Q: What surface of the target does the binder cover?

A: The target is an archaeal nucleotide-binding protein related to universal stress protein UspA. The binder, a nanobody, covers its C-terminal strand and nearby helices and loops, where arginines flank hydrophobic side chains. Structures and binding outcomes here are all predictions, with no experimental measurements behind them.

Q: These are the sequences, each numbered sequentially rather than by an antibody scheme.

Target: MHLLLCLGPGEPAVDAFDSAVERATEADDDVTVAVFGDSEDRERLTAHARDRLEGVDVPAELRELESDPASRLVELAEEEGVDRIVLSGGERSPLGKIQLSRVAEFVLLNATTTVTLIR

Starting binder: QVQLVESGGGLVQAGGSLRLSCAASGSGLRVIEMGWYRQAPGKQRELVAVITNGGDTEYADSVEGRSTISSDNAKNTVYLQLSSLKPEDTAVYYCNAFWEDLDESRVWDVYWGQGTQVTVSS

What do the binder substitutions Glu33→Arg and Glu58→Asn do? Glu33 in CDR1 hydrogen-bonds to the backbone of target Ile98, and Glu58 in CDR2 forms a salt bridge with target Lys97.

A: Together they are predicted to be strongly deleterious. No reliable pose emerges, perhaps because removing two acids and adding a base suits this positive surface poorly.

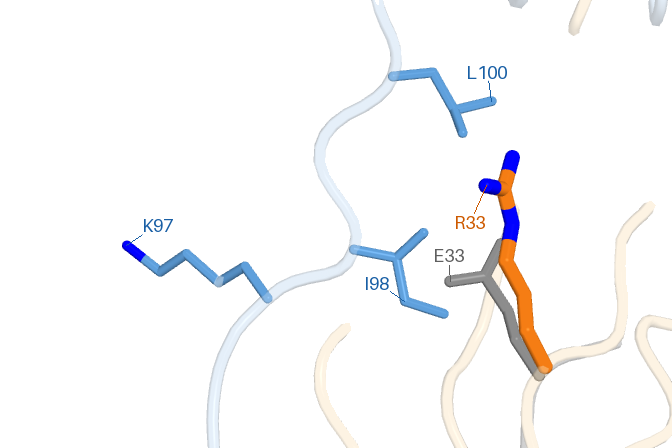
Glu33→Arg near target Lys97, Ile98 and Leu100, with the old side chain gray, the new one orange and target residues blue. Throughout, dashed lines are the polar contacts of just the one model drawn; a bond that most other predictions lack is treated as absent in the text.

Q: In CDR3, Val107 rests against target Arg23, while Asp109 bonds to target Arg84 and Thr116. What about Val107→Arg with Asp109→Ser?

A: The result is neutral, so the start remains the current lead. Ser109 hydrogen-bonds to both partners. Arg107 brings like charge near target Arg23, possibly offset by a new salt bridge there from binder Asp101.

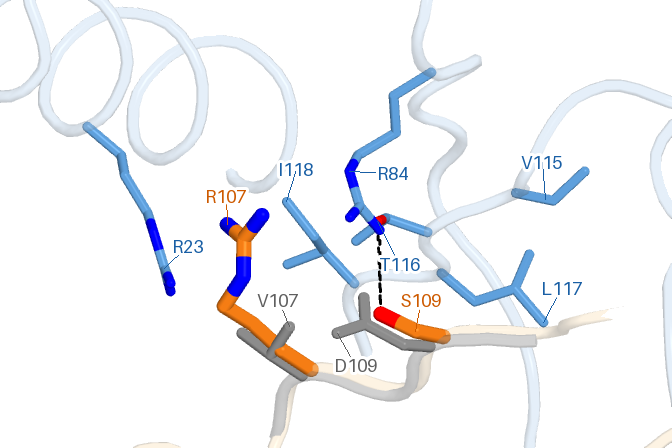
Val107→Arg and Asp109→Ser with target Arg23, Arg84 and Thr116.

Q: And Arg106→Gly with Trp108→Tyr? In CDR3, Arg106 contacts target Ser19 and Arg119, and Trp108 spreads across target Gly90, Glu91, Arg92, Ile98, Leu117 and Arg119.

A: Predicted affinity hardly changes. Both positions keep their backbone hydrogen bonds to the target strand, and tyrosine preserves much of the packing, which may suffice.

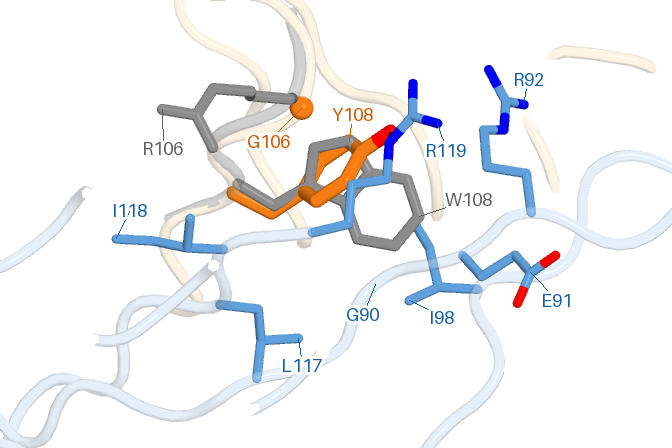
Trp108→Tyr and Arg106→Gly with target Gly90, Ile98, Leu117 and Arg119.

Q: How do Glu33→Asp, Glu100→Asp and Tyr111→Thr fare? Glu33 meets target Ile98; in CDR3, Glu100 grazes target Arg119 and Tyr111 lies against target Thr114.

A: The design ranks far worse. Asp33 only brushes the target, and the other two make no lasting contact. The shorter side chains probably lack reach.

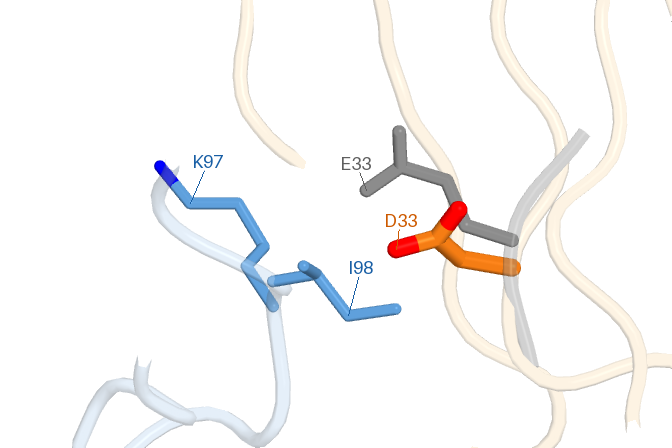
Glu33→Asp beside target Lys97 and Ile98.

Q: Asn53 in CDR2 hydrogen-bonds to target Arg92, Val107 touches target Arg23, and Asp109 pairs with target Arg84. What follows from Asn53→Gln, Val107→Ser and Asp109→Glu?

A: Predicted affinity is lower. Glu109 keeps its salt bridge, but Gln53 loses its partner, Ser107 shifts to target Ile118, and binder Glu104 releases target Arg23. Those losses may explain it.

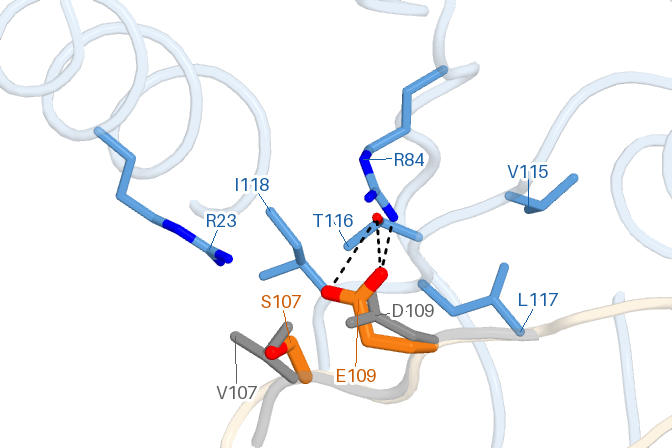
Asp109→Glu and Val107→Ser with target Arg23, Arg84 and Ile118.

Q: What about Phe98→Tyr and Ser105→Pro in CDR3? Phe98 nestles among target Ile98, Leu100, Leu108 and Leu117; Ser105 skims target Arg119.

A: This ranks better and becomes the current lead. Tyr98 retains only target Ile98 and Leu117, so the contacts don't explain the gain. Proline might stiffen the loop.

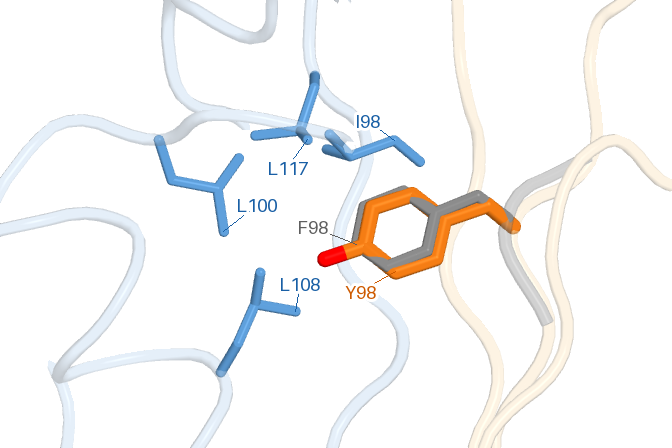
Phe98→Tyr among target Ile98, Leu100, Leu108 and Leu117.

Q: Glu104 in CDR3 forms a salt bridge with target Arg23, and Arg106 bonds to the backbone of target Arg119. How do Glu104→Trp and Arg106→Asp compare?

A: They are inferior by the score. Asp106 keeps the backbone pairing, and Trp104 settles against target Ala20, Arg23, Thr116 and Ile118. That packing may not repay the lost charge pair.

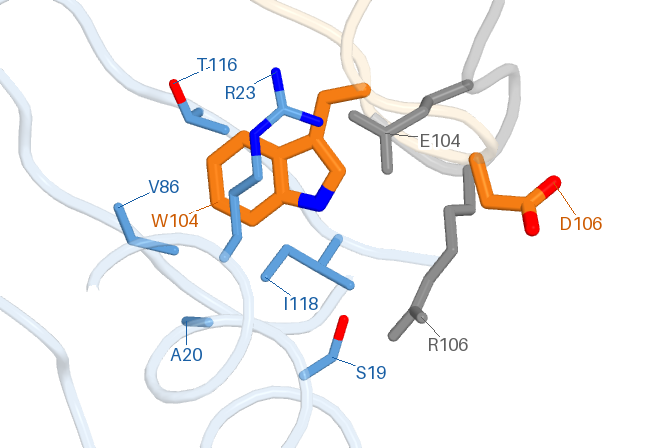
Glu104→Trp and Arg106→Asp near target Ser19, Arg23 and Ile118, with the old binder laid onto the new pose.

Q: And Tyr98→Ile, Arg106→Met and Tyr111→Arg? Tyr98 touches target Ile98 and Leu117, Arg106 holds target Arg119, and Tyr111 contacts target Arg84 and Thr114.

A: They are predicted to diminish binding sharply. Met106 keeps the backbone pairing and Arg111 bonds to target Thr114, but the binder's new isoleucine scarcely reaches target Ile98. Binder Ile32 and Glu33 lose that residue too, suggesting the hydrophobic cluster loosens.

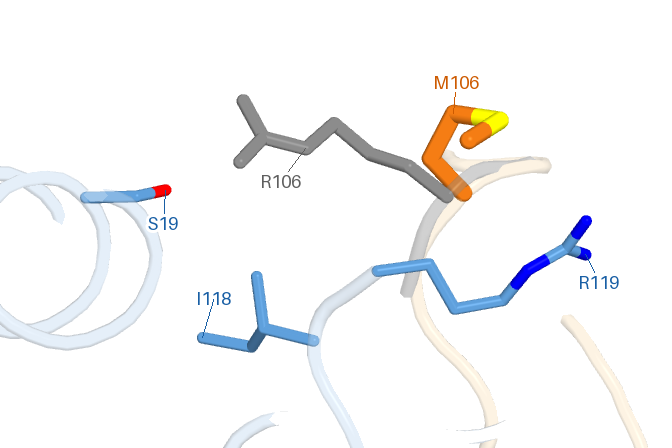
Arg106→Met with target Ser19, Ile118 and Arg119.

Q: Asp101 in CDR3 has no stable partner, while Asp109 bonds to target Arg84 and Thr116. What do Asp101→Glu and Asp109→His do?

A: The pair is predicted to be beneficial and gives a new lead. Glu101 forms a salt bridge with target Arg23, probably helped by its length. His109 hydrogen-bonds to both old partners and adds packing against target Thr116. Either could be responsible.

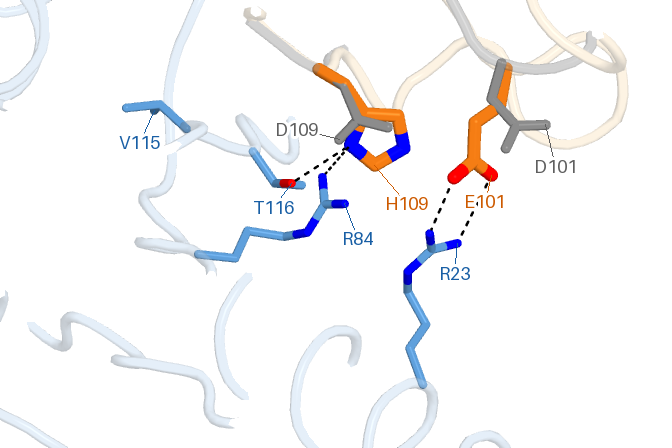
Asp109→His and Asp101→Glu with target Arg23, Arg84 and Thr116.

Q: What of Glu33→Gln and Glu104→Asp, where the old residues meet target Ile98 and Arg23 respectively?

A: The design ranks about level, and the current lead stays. Both contacts survive, suggesting position 33 needs no charge and either acid serves at 104.

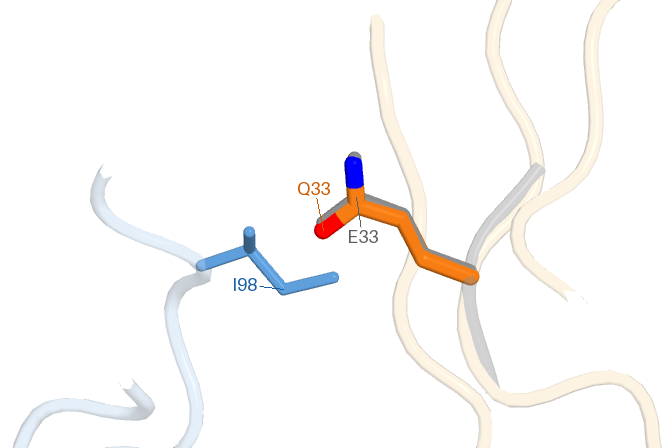
Glu33→Gln against target Ile98.

Q: Asp56 in CDR2 grazes target Leu95, Tyr98 touches target Ile98, and Arg106 bonds to target Ser19 and Arg119. How about Asp56→Gly, Tyr98→Arg and Arg106→Tyr?

A: This ranks far worse, and its pose is too uncertain to read. Placing charge in the hydrophobic patch is one plausible cause.

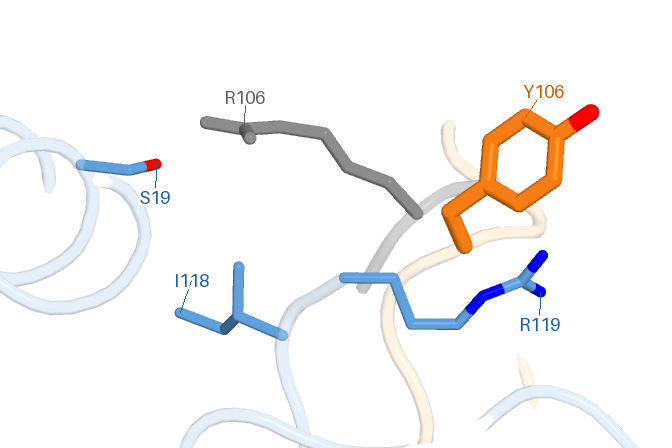
Arg106→Tyr near target Ser19, Ile118 and Arg119.

Q: And Glu33→Asp with Pro105→Tyr? Glu33 leans on target Ile98, and Pro105 brushes target Arg119.

A: They are predicted to be neutral. Asp33 gains a salt bridge with target Arg92 and Tyr105 a backbone hydrogen bond to target Arg119, perhaps balancing bonds lost by binder Asn53 and Glu104.

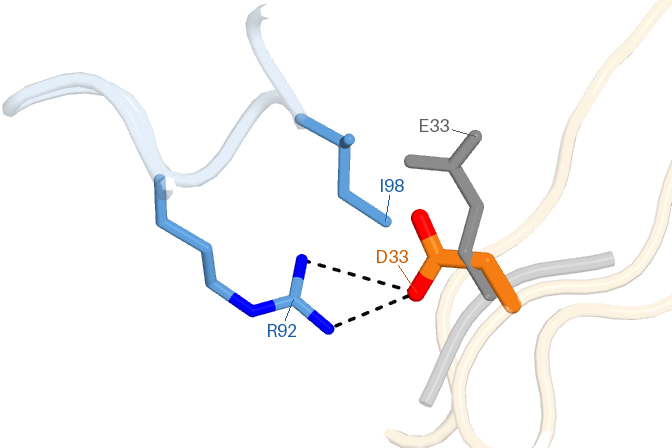
Glu33→Asp with target Arg92 and Ile98.

Q: Val107 touches target Arg23, and Trp108 covers the patch around target Gly90 and Leu117. What happens with Val107→Arg and Trp108→Ala?

A: Predicted affinity is much lower. Ala108 keeps only its backbone bond, and Arg107 again faces target Arg23. Since an earlier design tolerates Arg107, the lost packing is the likelier cause.

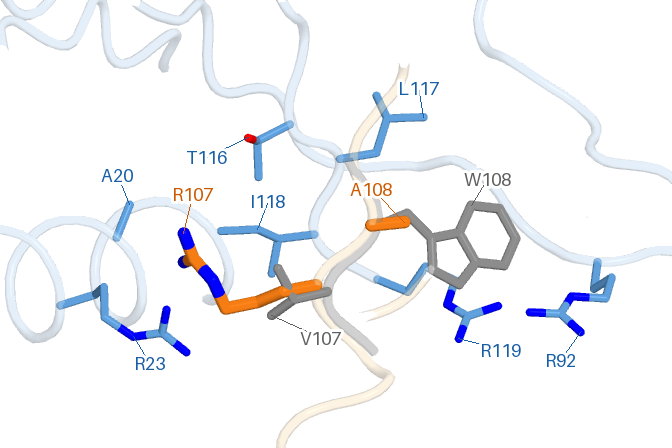
Trp108→Ala and Val107→Arg with target Arg23, Arg92, Leu117 and Arg119.

Q: What about Tyr98→Thr and Val107→Asp, whose old side chains contact target Ile98 and Arg23 respectively?

A: The design is far inferior by the score. Asp107 pairs with target Arg23, but binder Glu101 loses that bridge, so the acids may compete. Thr98 still touches target Ile98, though it probably fills less space than a ring.

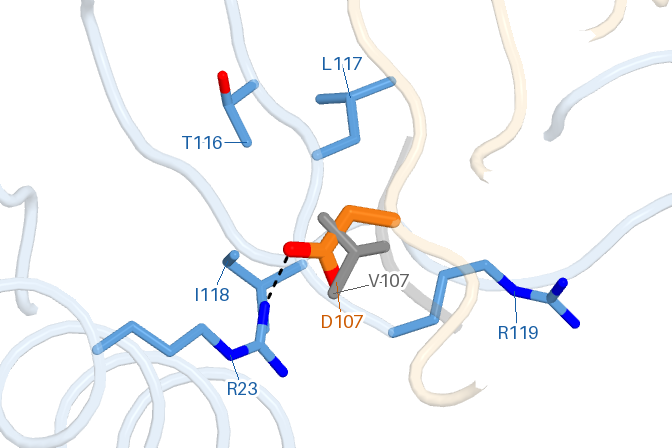
Val107→Asp with target Arg23 and Ile118.

Q: How do Glu33→Gln, Glu104→Asp and Trp108→Ile fare together? Glu33 meets target Ile98, Glu104 target Arg23, and Trp108 the patch around target Gly90.

A: They are predicted to boost binding, and all three enter the current lead. The first two were neutral on their own as a pair, which points to Ile108, at least in this combination. It touches less than tryptophan, lying against target Gly90 and Arg119 with its backbone bond intact. The smaller residue may let neighbors settle: binder Glu100 now pairs with target Arg119, and Gln33 bonds to the backbone of target Ile98.

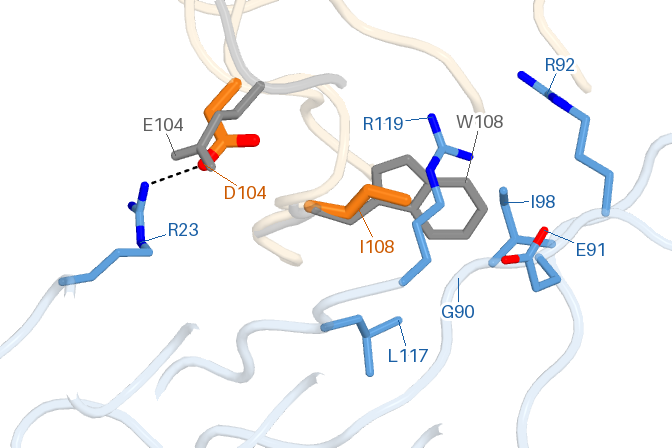
Trp108→Ile and Glu104→Asp with target Arg23, Gly90, Leu117 and Arg119.

Q: Asp56 skims target Leu95 and Gly96, and Tyr98 touches target Ile98 and Leu117. What do Asp56→Asn and Tyr98→Phe change?

A: Predicted affinity is about the same, so neither is kept. Asn56 bonds to the backbone of target Leu95, and Phe98 adds target Leu100. Apparently either ring fits.

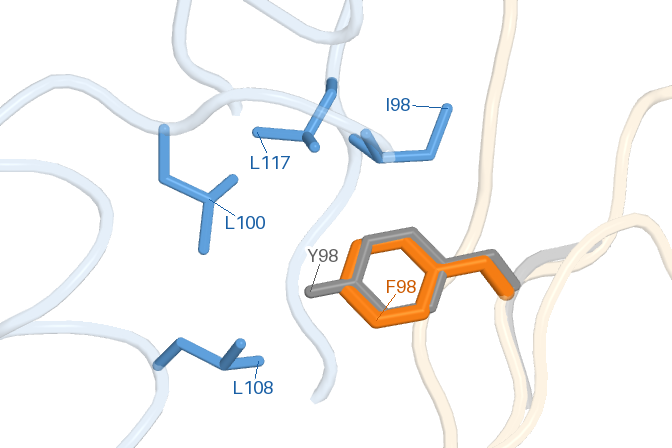
Tyr98→Phe among target Ile98, Leu100, Leu108 and Leu117.

Q: And Gln33→Asp with His109→Leu? Gln33 bonds to target Ile98, and His109 to target Arg84 and Thr116.

A: The pair is predicted to be strongly deleterious. Asp33 keeps its contacts, though binder Asn53 releases target Arg92. Leu109 still touches target Thr116 but cannot make histidine's hydrogen bonds, a likely cost.

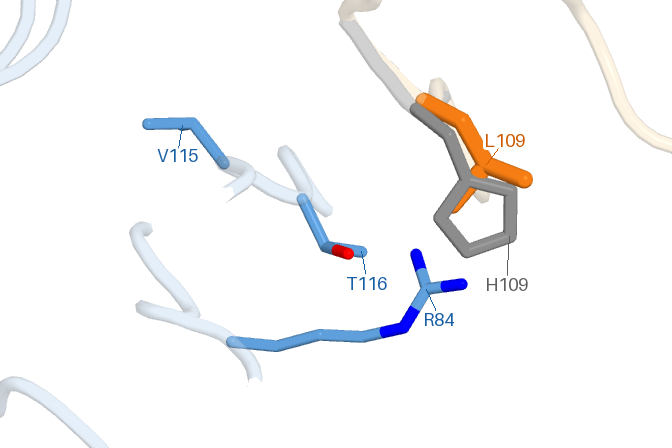
His109→Leu with target Arg84, Val115 and Thr116.

Q: Which design ranks best overall?

A: The current lead, carrying Glu33→Gln, Phe98→Tyr, Asp101→Glu, Glu104→Asp, Ser105→Pro, Trp108→Ile and Asp109→His. It ranks far better than the start, with a confidently predicted interface.

Final binder: QVQLVESGGGLVQAGGSLRLSCAASGSGLRVIQMGWYRQAPGKQRELVAVITNGGDTEYADSVEGRSTISSDNAKNTVYLQLSSLKPEDTAVYYCNAYWEELDDPRVIHVYWGQGTQVTVSS

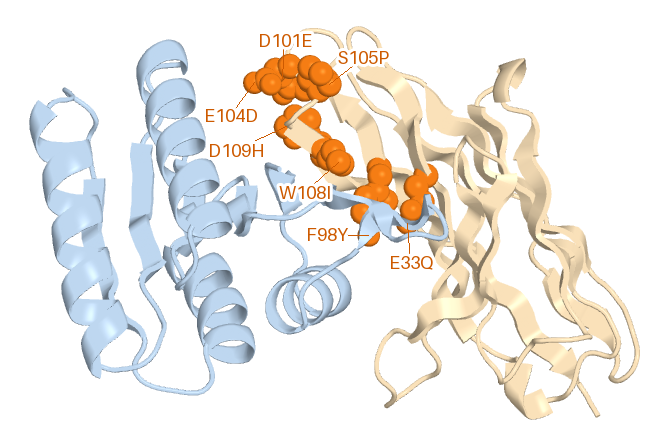
The final complex, with the target pale blue, the binder pale orange and side chains that differ from the start as orange spheres.

Q: What does this target want from a binder?

A: The predictions favor a CDR3 whose backbone at 106, 108 and 110 pairs with target Arg119, Leu117 and Val115. Around it, they favor an aromatic ring at binder position 98, a substantial hydrophobic side chain at 108, and a hydrogen-bonding one at 109. Acids at 100, 101 and 104 meet target Arg119 and Arg23, while binder Gln33, Asn53 and Glu58 hold target Ile98, Arg92 and Lys97.

They disfavor designs with a nonaromatic residue at 98, alanine at 108, leucine at 109, or fewer acids facing the target's positive charges. Because the substitutions come in groups, these preferences remain inferences.